Notes on a minibinder against a NadR/Ttd14 AAA domain-containing protein

The starting design was a three-helix minibinder of 67 residues, modelled against a bacterial NadR/Ttd14 AAA domain-containing protein. All structures and binding outcomes here were computed, not measured.

Target sequence: MRNRIASRHVVISGCSGGGKSTLLVELRRRGFETVEEPGRRIVEEELRGDGRALPWIDLEVFARRAIKVAAADRARMRRTEGWVFFDRGLLDAAVALEHASGVPVSETLSGHDRFHRQVFLTPLWPEIYHRDSERQQDLREGAAEYHRLVLAFDRLGYEPVILPKLNTTARADFVLNTLA

Starting design: MSVRASLRRYLDLRDPLMRRYFDAVLEEAPRDLAGVRGAEERAEAMRRYGRIALAIYRRLRAEERRR

The two are predicted to dock like this:
């Protein structure tokens, strides 16, 4: 029963384009707090500035900034009752930093409370991609990131839970039933 | 992560300025590293790319402000 506050913070990660956004909208509609990933906020700020932390310019600087933002987002949710769903976040940012710079994920996460032991991942979903060459490149790059995340979460002692390829309502049911 | 993947993930492509930026970076700022073999040479190529990519955004924003 120790560390129960942190166990209510649930990461939803996985492939872009796999339905993650609609799932998070549905969970929020059902009354749960959701937390947006840091990346878009960082990009908006950097475009108004000197751009040094833009991920297409310097992924390491971007990832370090994302870690700081994700930690702050988490701190704001410390007292929220019930499940809080994070649209990626601290774990994903630490994986990105390791990829960019070699800093171990375990080092980055030192001193941060653990998330709920189950981490939900949207799967690769080729059936919803168009058949043009740009979409095929998106799929290949998404697969590579997905595999890095699965390996990292497993190494960190989390249980990766792959979301079924079902409609949004059924996916939200699956998540909540799994957590019950 | 490639330039295309990071732009797609982090830009709100429903915003017309962001869509123009996405298209313009990919068309006007090709990042060709095929012949670049040294770490320092690669880093310099990346810095040059970054300056160009930001300059594109500033141009598009200036054009939007004149409307």
């Amino acid at each position: 029963m120790r560390n129960r506050i942190a166990s209510r913070h649930v990461v939803i990660s996985g492939c872009s384009g796999g339905g993650k956004s609609t799932l998070l909208v549905e969970l929020r509609r059902r009354g749960f707090e959701t937390v947006e990933e840091p990346g878009r906020r960082i990009v908006e700020e950097e475009l108004r500035g000197d751009g040094r932390a833009l991920p297409w310019i310097d992924l390491e600087v971007f990832a370090r900034r994302a870690i700081k933002v994700a930690a702050a987002d988490r701190a704001r949710m410390r007292r929220t009752e019930g499940w809080v769903f994070f649209d990626r976040g601290l774990l994903d940012a630490a994986v990105a930093l390791e990829h960019a710079s070699g800093v171990p994920v375990s080092e980055t996460l030192s001193g941060h409370d653990r998330f709920h032991r189950q981490v939900f991942l949207t799967p690769l979903w080729p059936e919803i991609y168009h058949r043009d060459s740009e979409r095929q490149q998106d799929l290949r790059e998404g697969a590579a990131e997905y595999h890095r995340l699965v390996l990292a979460f497993d190494r960190l002692g989390y249980e990766p839970v792959i979301l079924p390829k079902l409609n949004t309502t059924a996916r939200a049911d699956f998540v909540l039933n799994t957590l019950a | 992560m490639s330039v295309r993947a990071s732009l797609r993930r982090y830009l709100d492509l429903r915003d017309p300025l962001m869509r123009r930026y996405f298209d313009a970076v990919l068309e006007e700022a090709p990042r060709d590293l095929a012949g670049v073999r040294g770490a320092e040479e690669r880093a310099e190529a990346m810095r040059r790319y970054g300056r160009i990519a930001l300059a594109i955004y500033r141009r598009l924003r200036a054009e939007e402000r004149r409307r």

Helix 1 made most of the contact. Its Ser6, Leu7 and Tyr10 covered a nonpolar target patch formed by Gly39, Val43, Pro55, Trp56 and Phe62. Its Arg4, Arg8 and Arg9 formed salt bridges with the target's Glu134, Asp138 and Glu145. On helix 2, Tyr21 lay against target Trp56, while on helix 3, Tyr57 and Arg58 reached target Leu47 and Gly49.

I'd call Arg4→Lys with Asp12→Ala a heavy loser for predicted binding. Binder Arg4 had paired with target Glu134 and Asp138, and binder Asp12 had grazed target Arg40. The variant could not be placed reliably on the target, so there were no new contacts to explain the loss.

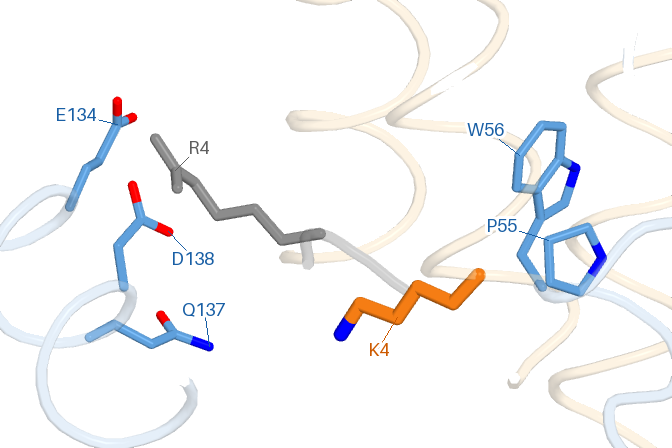
Arg4→Lys overlaid on the earlier pose, with the old side chain gray, the new one orange, and target Pro55, Trp56, Glu134, Gln137 and Asp138 blue. Only one of the repeated predictions is pictured each time, with dashes for its possible hydrogen bonds; the text follows the consensus of the predictions, so the two can differ.

Against the running best, still the starting design, Ala5→Phe was predicted to leave binding about unchanged. The ring lay on target Glu141 and Gly142, which alanine had hardly reached, but binder Ser6 and Leu11 lost their packing on target Pro55 and Trp56, perhaps cancelling the gain. The change was not kept.

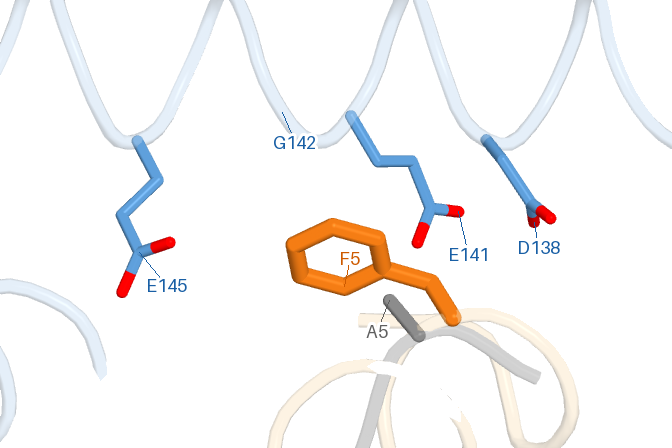
Ala5→Phe beside target Asp138, Glu141, Gly142 and Glu145.

Swapped into the running best, Met1→Glu, Arg9→Asn, Tyr10→Asp and Gly50→Met severely impaired modelled binding. No dependable pose emerged. Putting a carboxylate where binder Tyr10 had covered the nonpolar patch was a plausible cause, as was removing the positive partner of target Glu145.

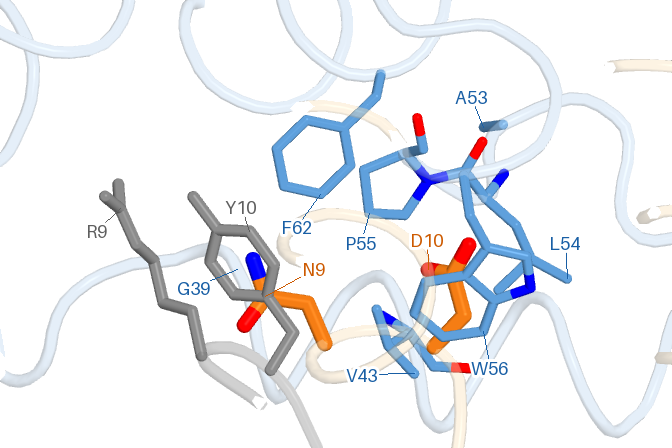
Tyr10→Asp and Arg9→Asn overlaid on the earlier pose, near target Gly39, Val43, Pro55 and Phe62.

For the binder carrying Leu33→Met, predicted association was favored over the running best. Neither side chain at this helix 2 position touched the target steadily, so the effect was presumably indirect. Binder Arg9 and Tyr49 gained hydrogen bonds with target Arg40 and Trp56, and binder Leu54 settled against target Ile57. Met33 was carried forward.

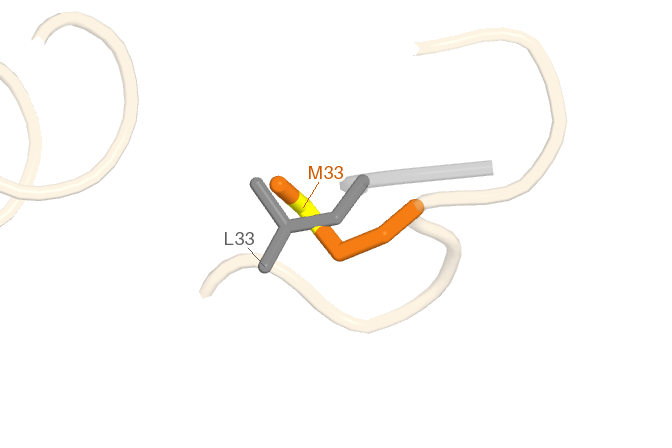
Leu33→Met, with the old binder overlaid on the new pose and no target residue close enough to draw.

The binder bearing Arg8→Asn and Gly50→Met greatly underperformed the running best in the prediction. The shorter, neutral Asn8 gave up the salt bridge to target Asp138, while Met50, like the glycine, only brushed target Ile57. The pose shifted, and binder Ser6 lost its hold on target Pro55 and Trp56. Either change could have been responsible.

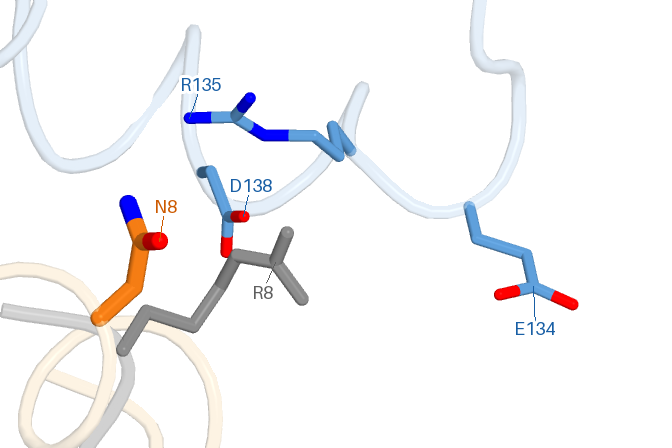
Arg8→Asn beside target Glu134, Arg135 and Asp138.

I'd call Arg4→Met, Ala5→Phe, Ser6→Leu and Leu26→Gln together a predicted winner. In a shifted pose, binder Leu6 packed against both Pro55 and Trp56 of the target, binder Phe5 covered target Glu141 and Gly142, and binder Arg9 gained a salt bridge to target Glu37. Met4 and Gln26 only skimmed target Glu134. The added packing may have outweighed the lost Arg4 salt bridges. All four changes were kept.

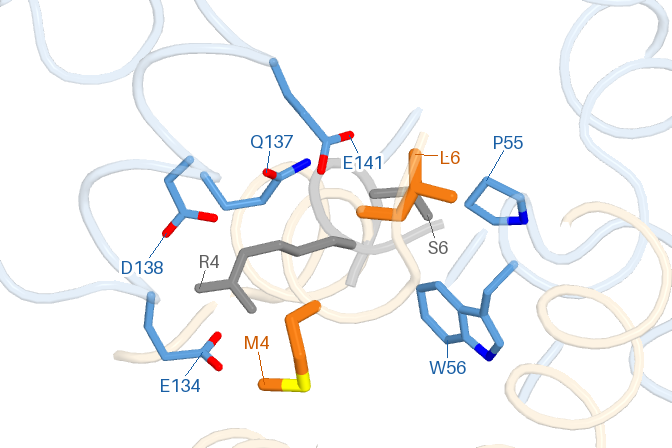
Arg4→Met and Ser6→Leu near target Pro55, Trp56, Glu134 and Asp138.

Against the running best, Tyr10→Phe, Tyr21→Leu, Glu27→Arg and Ala43→Arg were predicted to make a poorer binder. Phe10 retained the tyrosine's packing, and neither arginine engaged the target. Binder Leu21 no longer lay against target Trp56, making the loss of that aromatic pairing the likeliest explanation.

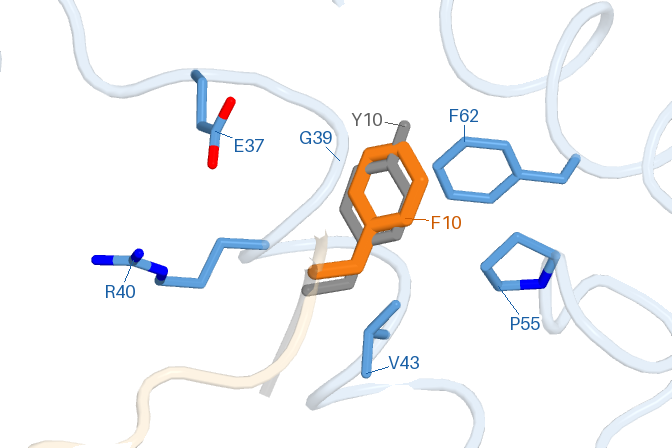
Tyr10→Phe among target Gly39, Val43, Pro55 and Phe62.

Swapped into the running best, Asp32→Glu and Tyr49→Leu boosted computed binding. Neither position held a steady target contact before or after. Binder Met1 gained packing against target Leu59, but the contacts otherwise left the gain unexplained. Both changes were carried forward.

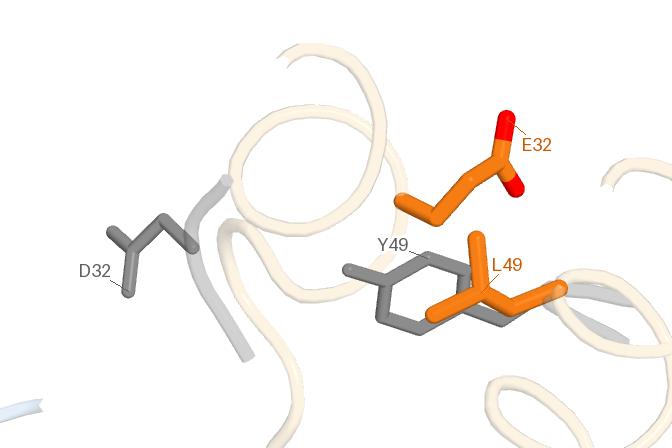
Asp32→Glu and Tyr49→Leu, with the old binder overlaid on the new pose and no target residue within drawing range.

For the binder carrying Ser2→His, Val3→Trp, Tyr57→Ala and Arg58→Gln, modelled association was strongly disfavored relative to the running best. Each change gave something up. His2 lost the hydrogen bonds to target Glu141, Trp3 and Ala57 lost packing on target Trp56 and Leu47, and Gln58 lost the bonds to the target backbone at Gly49 and Asp50.

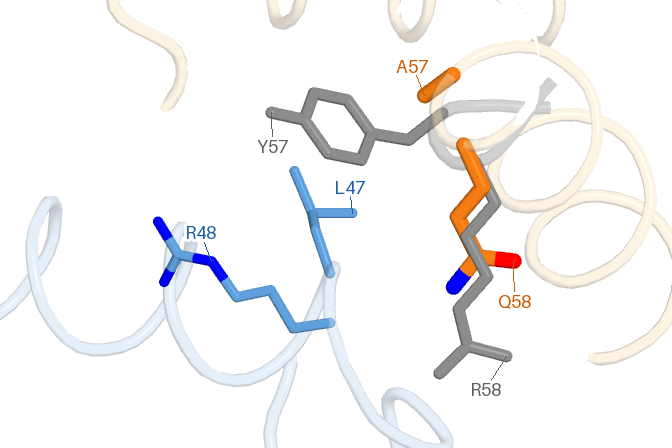
Arg58→Gln and Tyr57→Ala near target Leu47 and Arg48, with the old binder overlaid on the new pose.

The binder bearing Leu6→Tyr and Arg8→His was predicted to underperform the running best. Tyr6 kept the leucine's contacts and added target Leu59, but His8 lost the salt bridge to target Asp138. Binder Arg58 also lost its bond to the backbone of target Asp50, so the cost could not be assigned to one position.

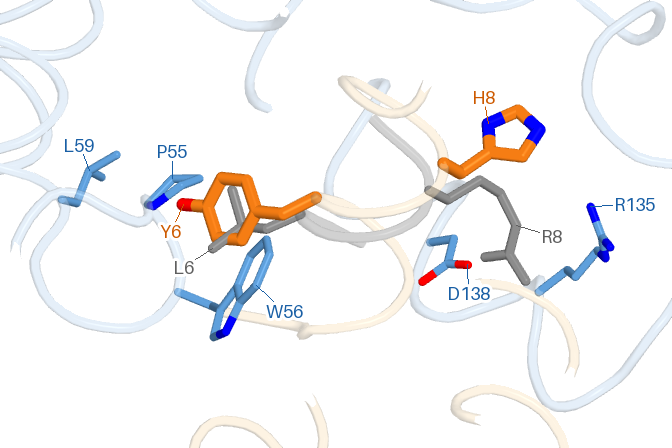
Leu6→Tyr and Arg8→His with target Pro55, Trp56, Leu59, Arg135 and Asp138.

I'd call Arg51→Met with Tyr57→Val a loser for computed binding. Met51 gained packing against target Ile57, but the short, branched Val57 of the binder no longer reached target Leu47. Binder Asp15 also came near target Glu44, a possible source of repulsion.

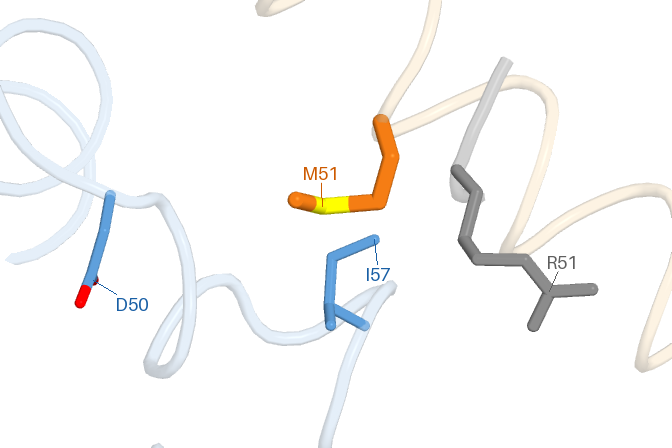
Arg51→Met beside target Asp50 and Ile57.

Against the running best, Leu7→Ile with Arg51→Ser was expected to give a weaker binder. Ile7 still lay on target Trp56, and Ser51, like the arginine, only grazed target Ile57, so the contacts did not explain the drop. Both new residues generally favor helices less than those they replaced, which may have mattered.

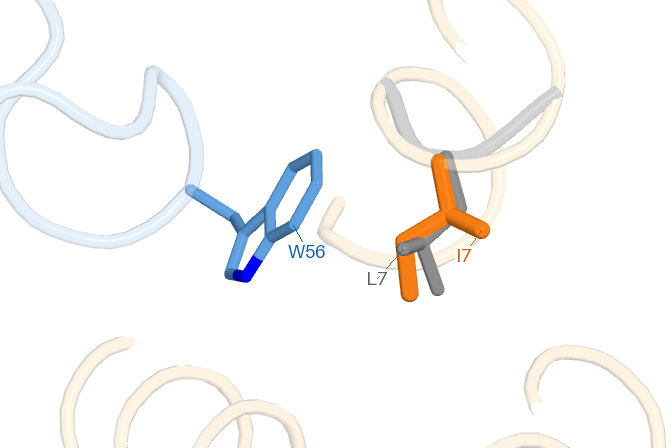
Leu7→Ile against target Trp56.

Swapped into the running best, Arg9→Lys and Tyr57→Asn did not appreciably alter predicted binding. Lys9 kept the salt bridge to target Glu145, though not the one to target Glu37. Asn57 still packed against target Leu47 and added a hydrogen bond to its backbone. The retained contacts may have sufficed, but neither change was adopted.

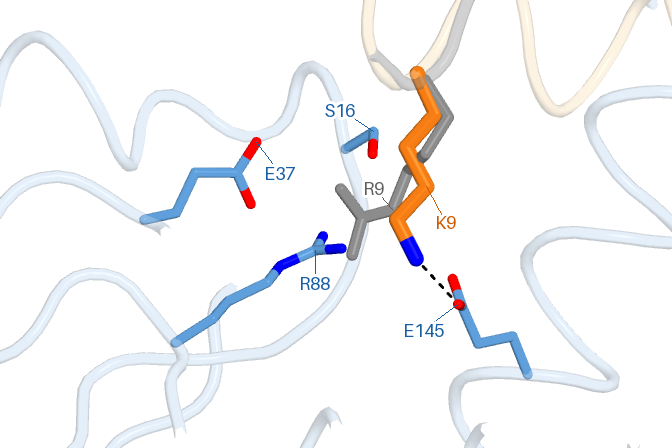
Arg9→Lys among target Ser16, Glu37, Arg88 and Glu145.

For the binder carrying Val3→Ile, Arg14→Asn, Met18→Gln and Arg58→Trp, computed association was heavily disfavored relative to the running best. Ile3 stayed on target Trp56, Asn14 removed a like charge near target Arg40, and Gln18 packed against target Leu47. The clearest loss was at Trp58, which did not replace arginine's hydrogen bonds to the backbone of target Gly49 and Asp50.

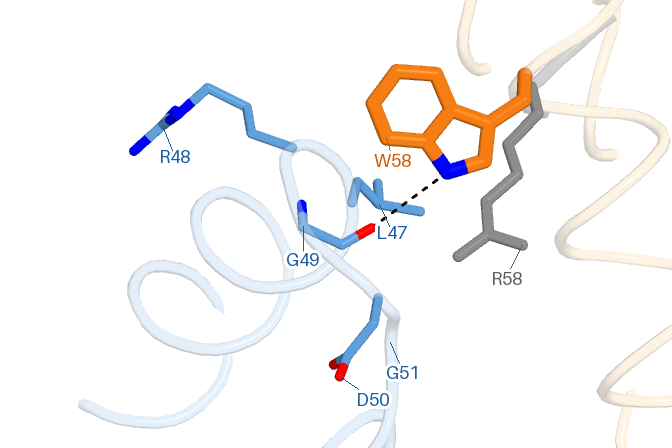
Arg58→Trp beside the target stretch from Leu47 to Gly51.

The binder bearing Ser2→His, Leu6→Tyr, Gly50→Phe and Arg51→Phe fell far short of the running best in the prediction. His2 still bonded to target Glu141, though without the backbone hydrogen bond, Tyr6 reached target Leu59, and Phe51 made no steady contact. Phe50 pressed against target Gly51, Leu54 and Ile57, while binder Arg58 lost its bond to target Asp50. Bulk in place of glycine may have crowded this target loop.

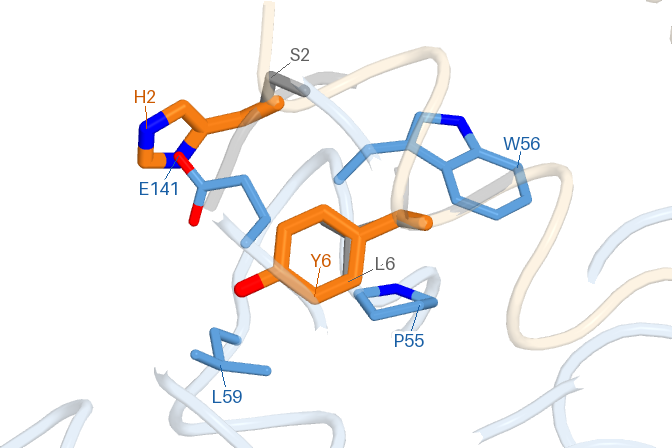
Leu6→Tyr and Ser2→His near target Pro55, Trp56, Leu59 and Glu141.

I'd call Asp12→Asn neutral for predicted binding. The aspartate had rested against target Arg40 and the uncharged amide only brushed it, suggesting that this contact contributed little. The running best stayed as it was.

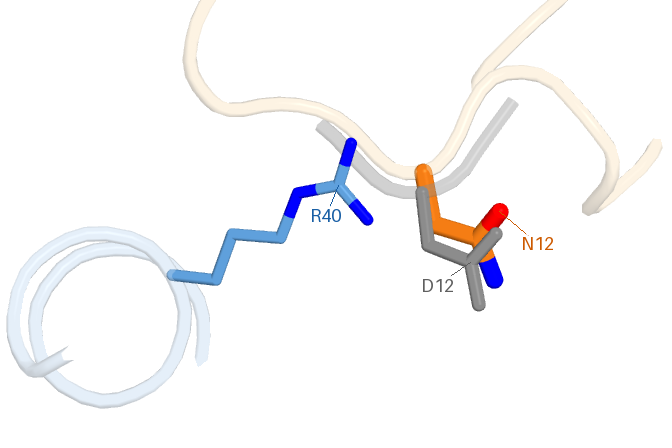
Asp12→Asn beside target Arg40.

Against the running best, Arg8→Tyr was predicted to leave binding much the same. The salt bridge to target Asp138 disappeared, but so did a like charge near target Arg135, and the ring found packing on target Ser16. The bridge therefore seemed replaceable, though the change was not kept.

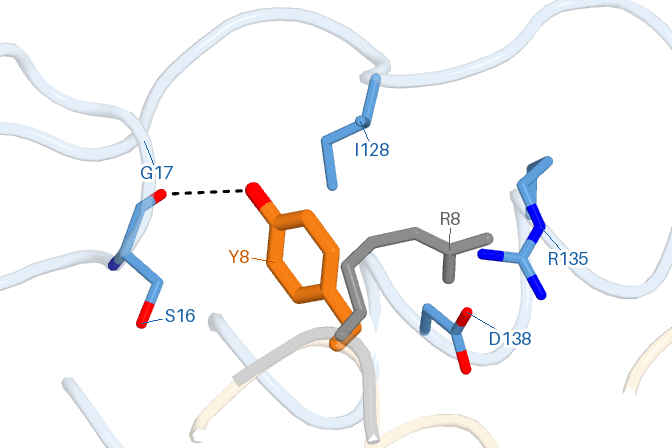
Arg8→Tyr among target Ser16, Gly17, Ile128, Arg135 and Asp138.

The overall best carried Arg4→Met, Ala5→Phe, Ser6→Leu, Leu26→Gln, Asp32→Glu, Leu33→Met and Tyr49→Leu. It was predicted to bind far better than the starting design, with a confidently modelled interface.

Final design: MSVMFLLRRYLDLRDPLMRRYFDAVQEEAPREMAGVRGAEERAEAMRRLGRIALAIYRRLRAEERRR

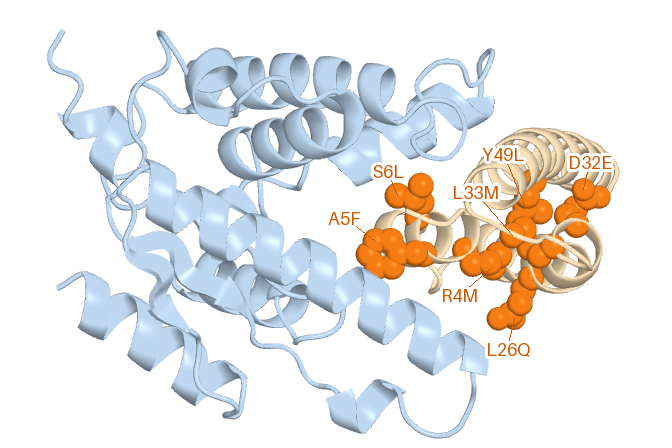
The whole final complex, with the target pale blue, the binder pale orange and the side chains that differ from the start as orange spheres.

The predictions favored a binder that covered the target's Pro55 and Trp56 patch with nonpolar side chains: Val3, Leu6 and Leu7, plus aromatic rings at binder positions 10 and 21. Binder Phe5 added packing on target Glu141 and Gly142, but was neutral when tried alone. Around this core, the favored design had Ser2 bonding to target Glu141, a positive residue at position 9 facing target Glu145, a side chain at 57 able to reach target Leu47, and Arg58 bonding to the target's loop backbone. Charge appeared dispensable at binder positions 4, 8 and 12, depending on the replacement and its context, and changes away from the interface, such as Met33, also helped.

The predictions disfavored an acid at binder position 10, bulk at Gly50, histidine at 2, tyrosine at 6, and replacement of Tyr21, Arg51 or Arg58. Each of these came only alongside other changes, so they are inferred risks to avoid, with no single one isolated as a cause.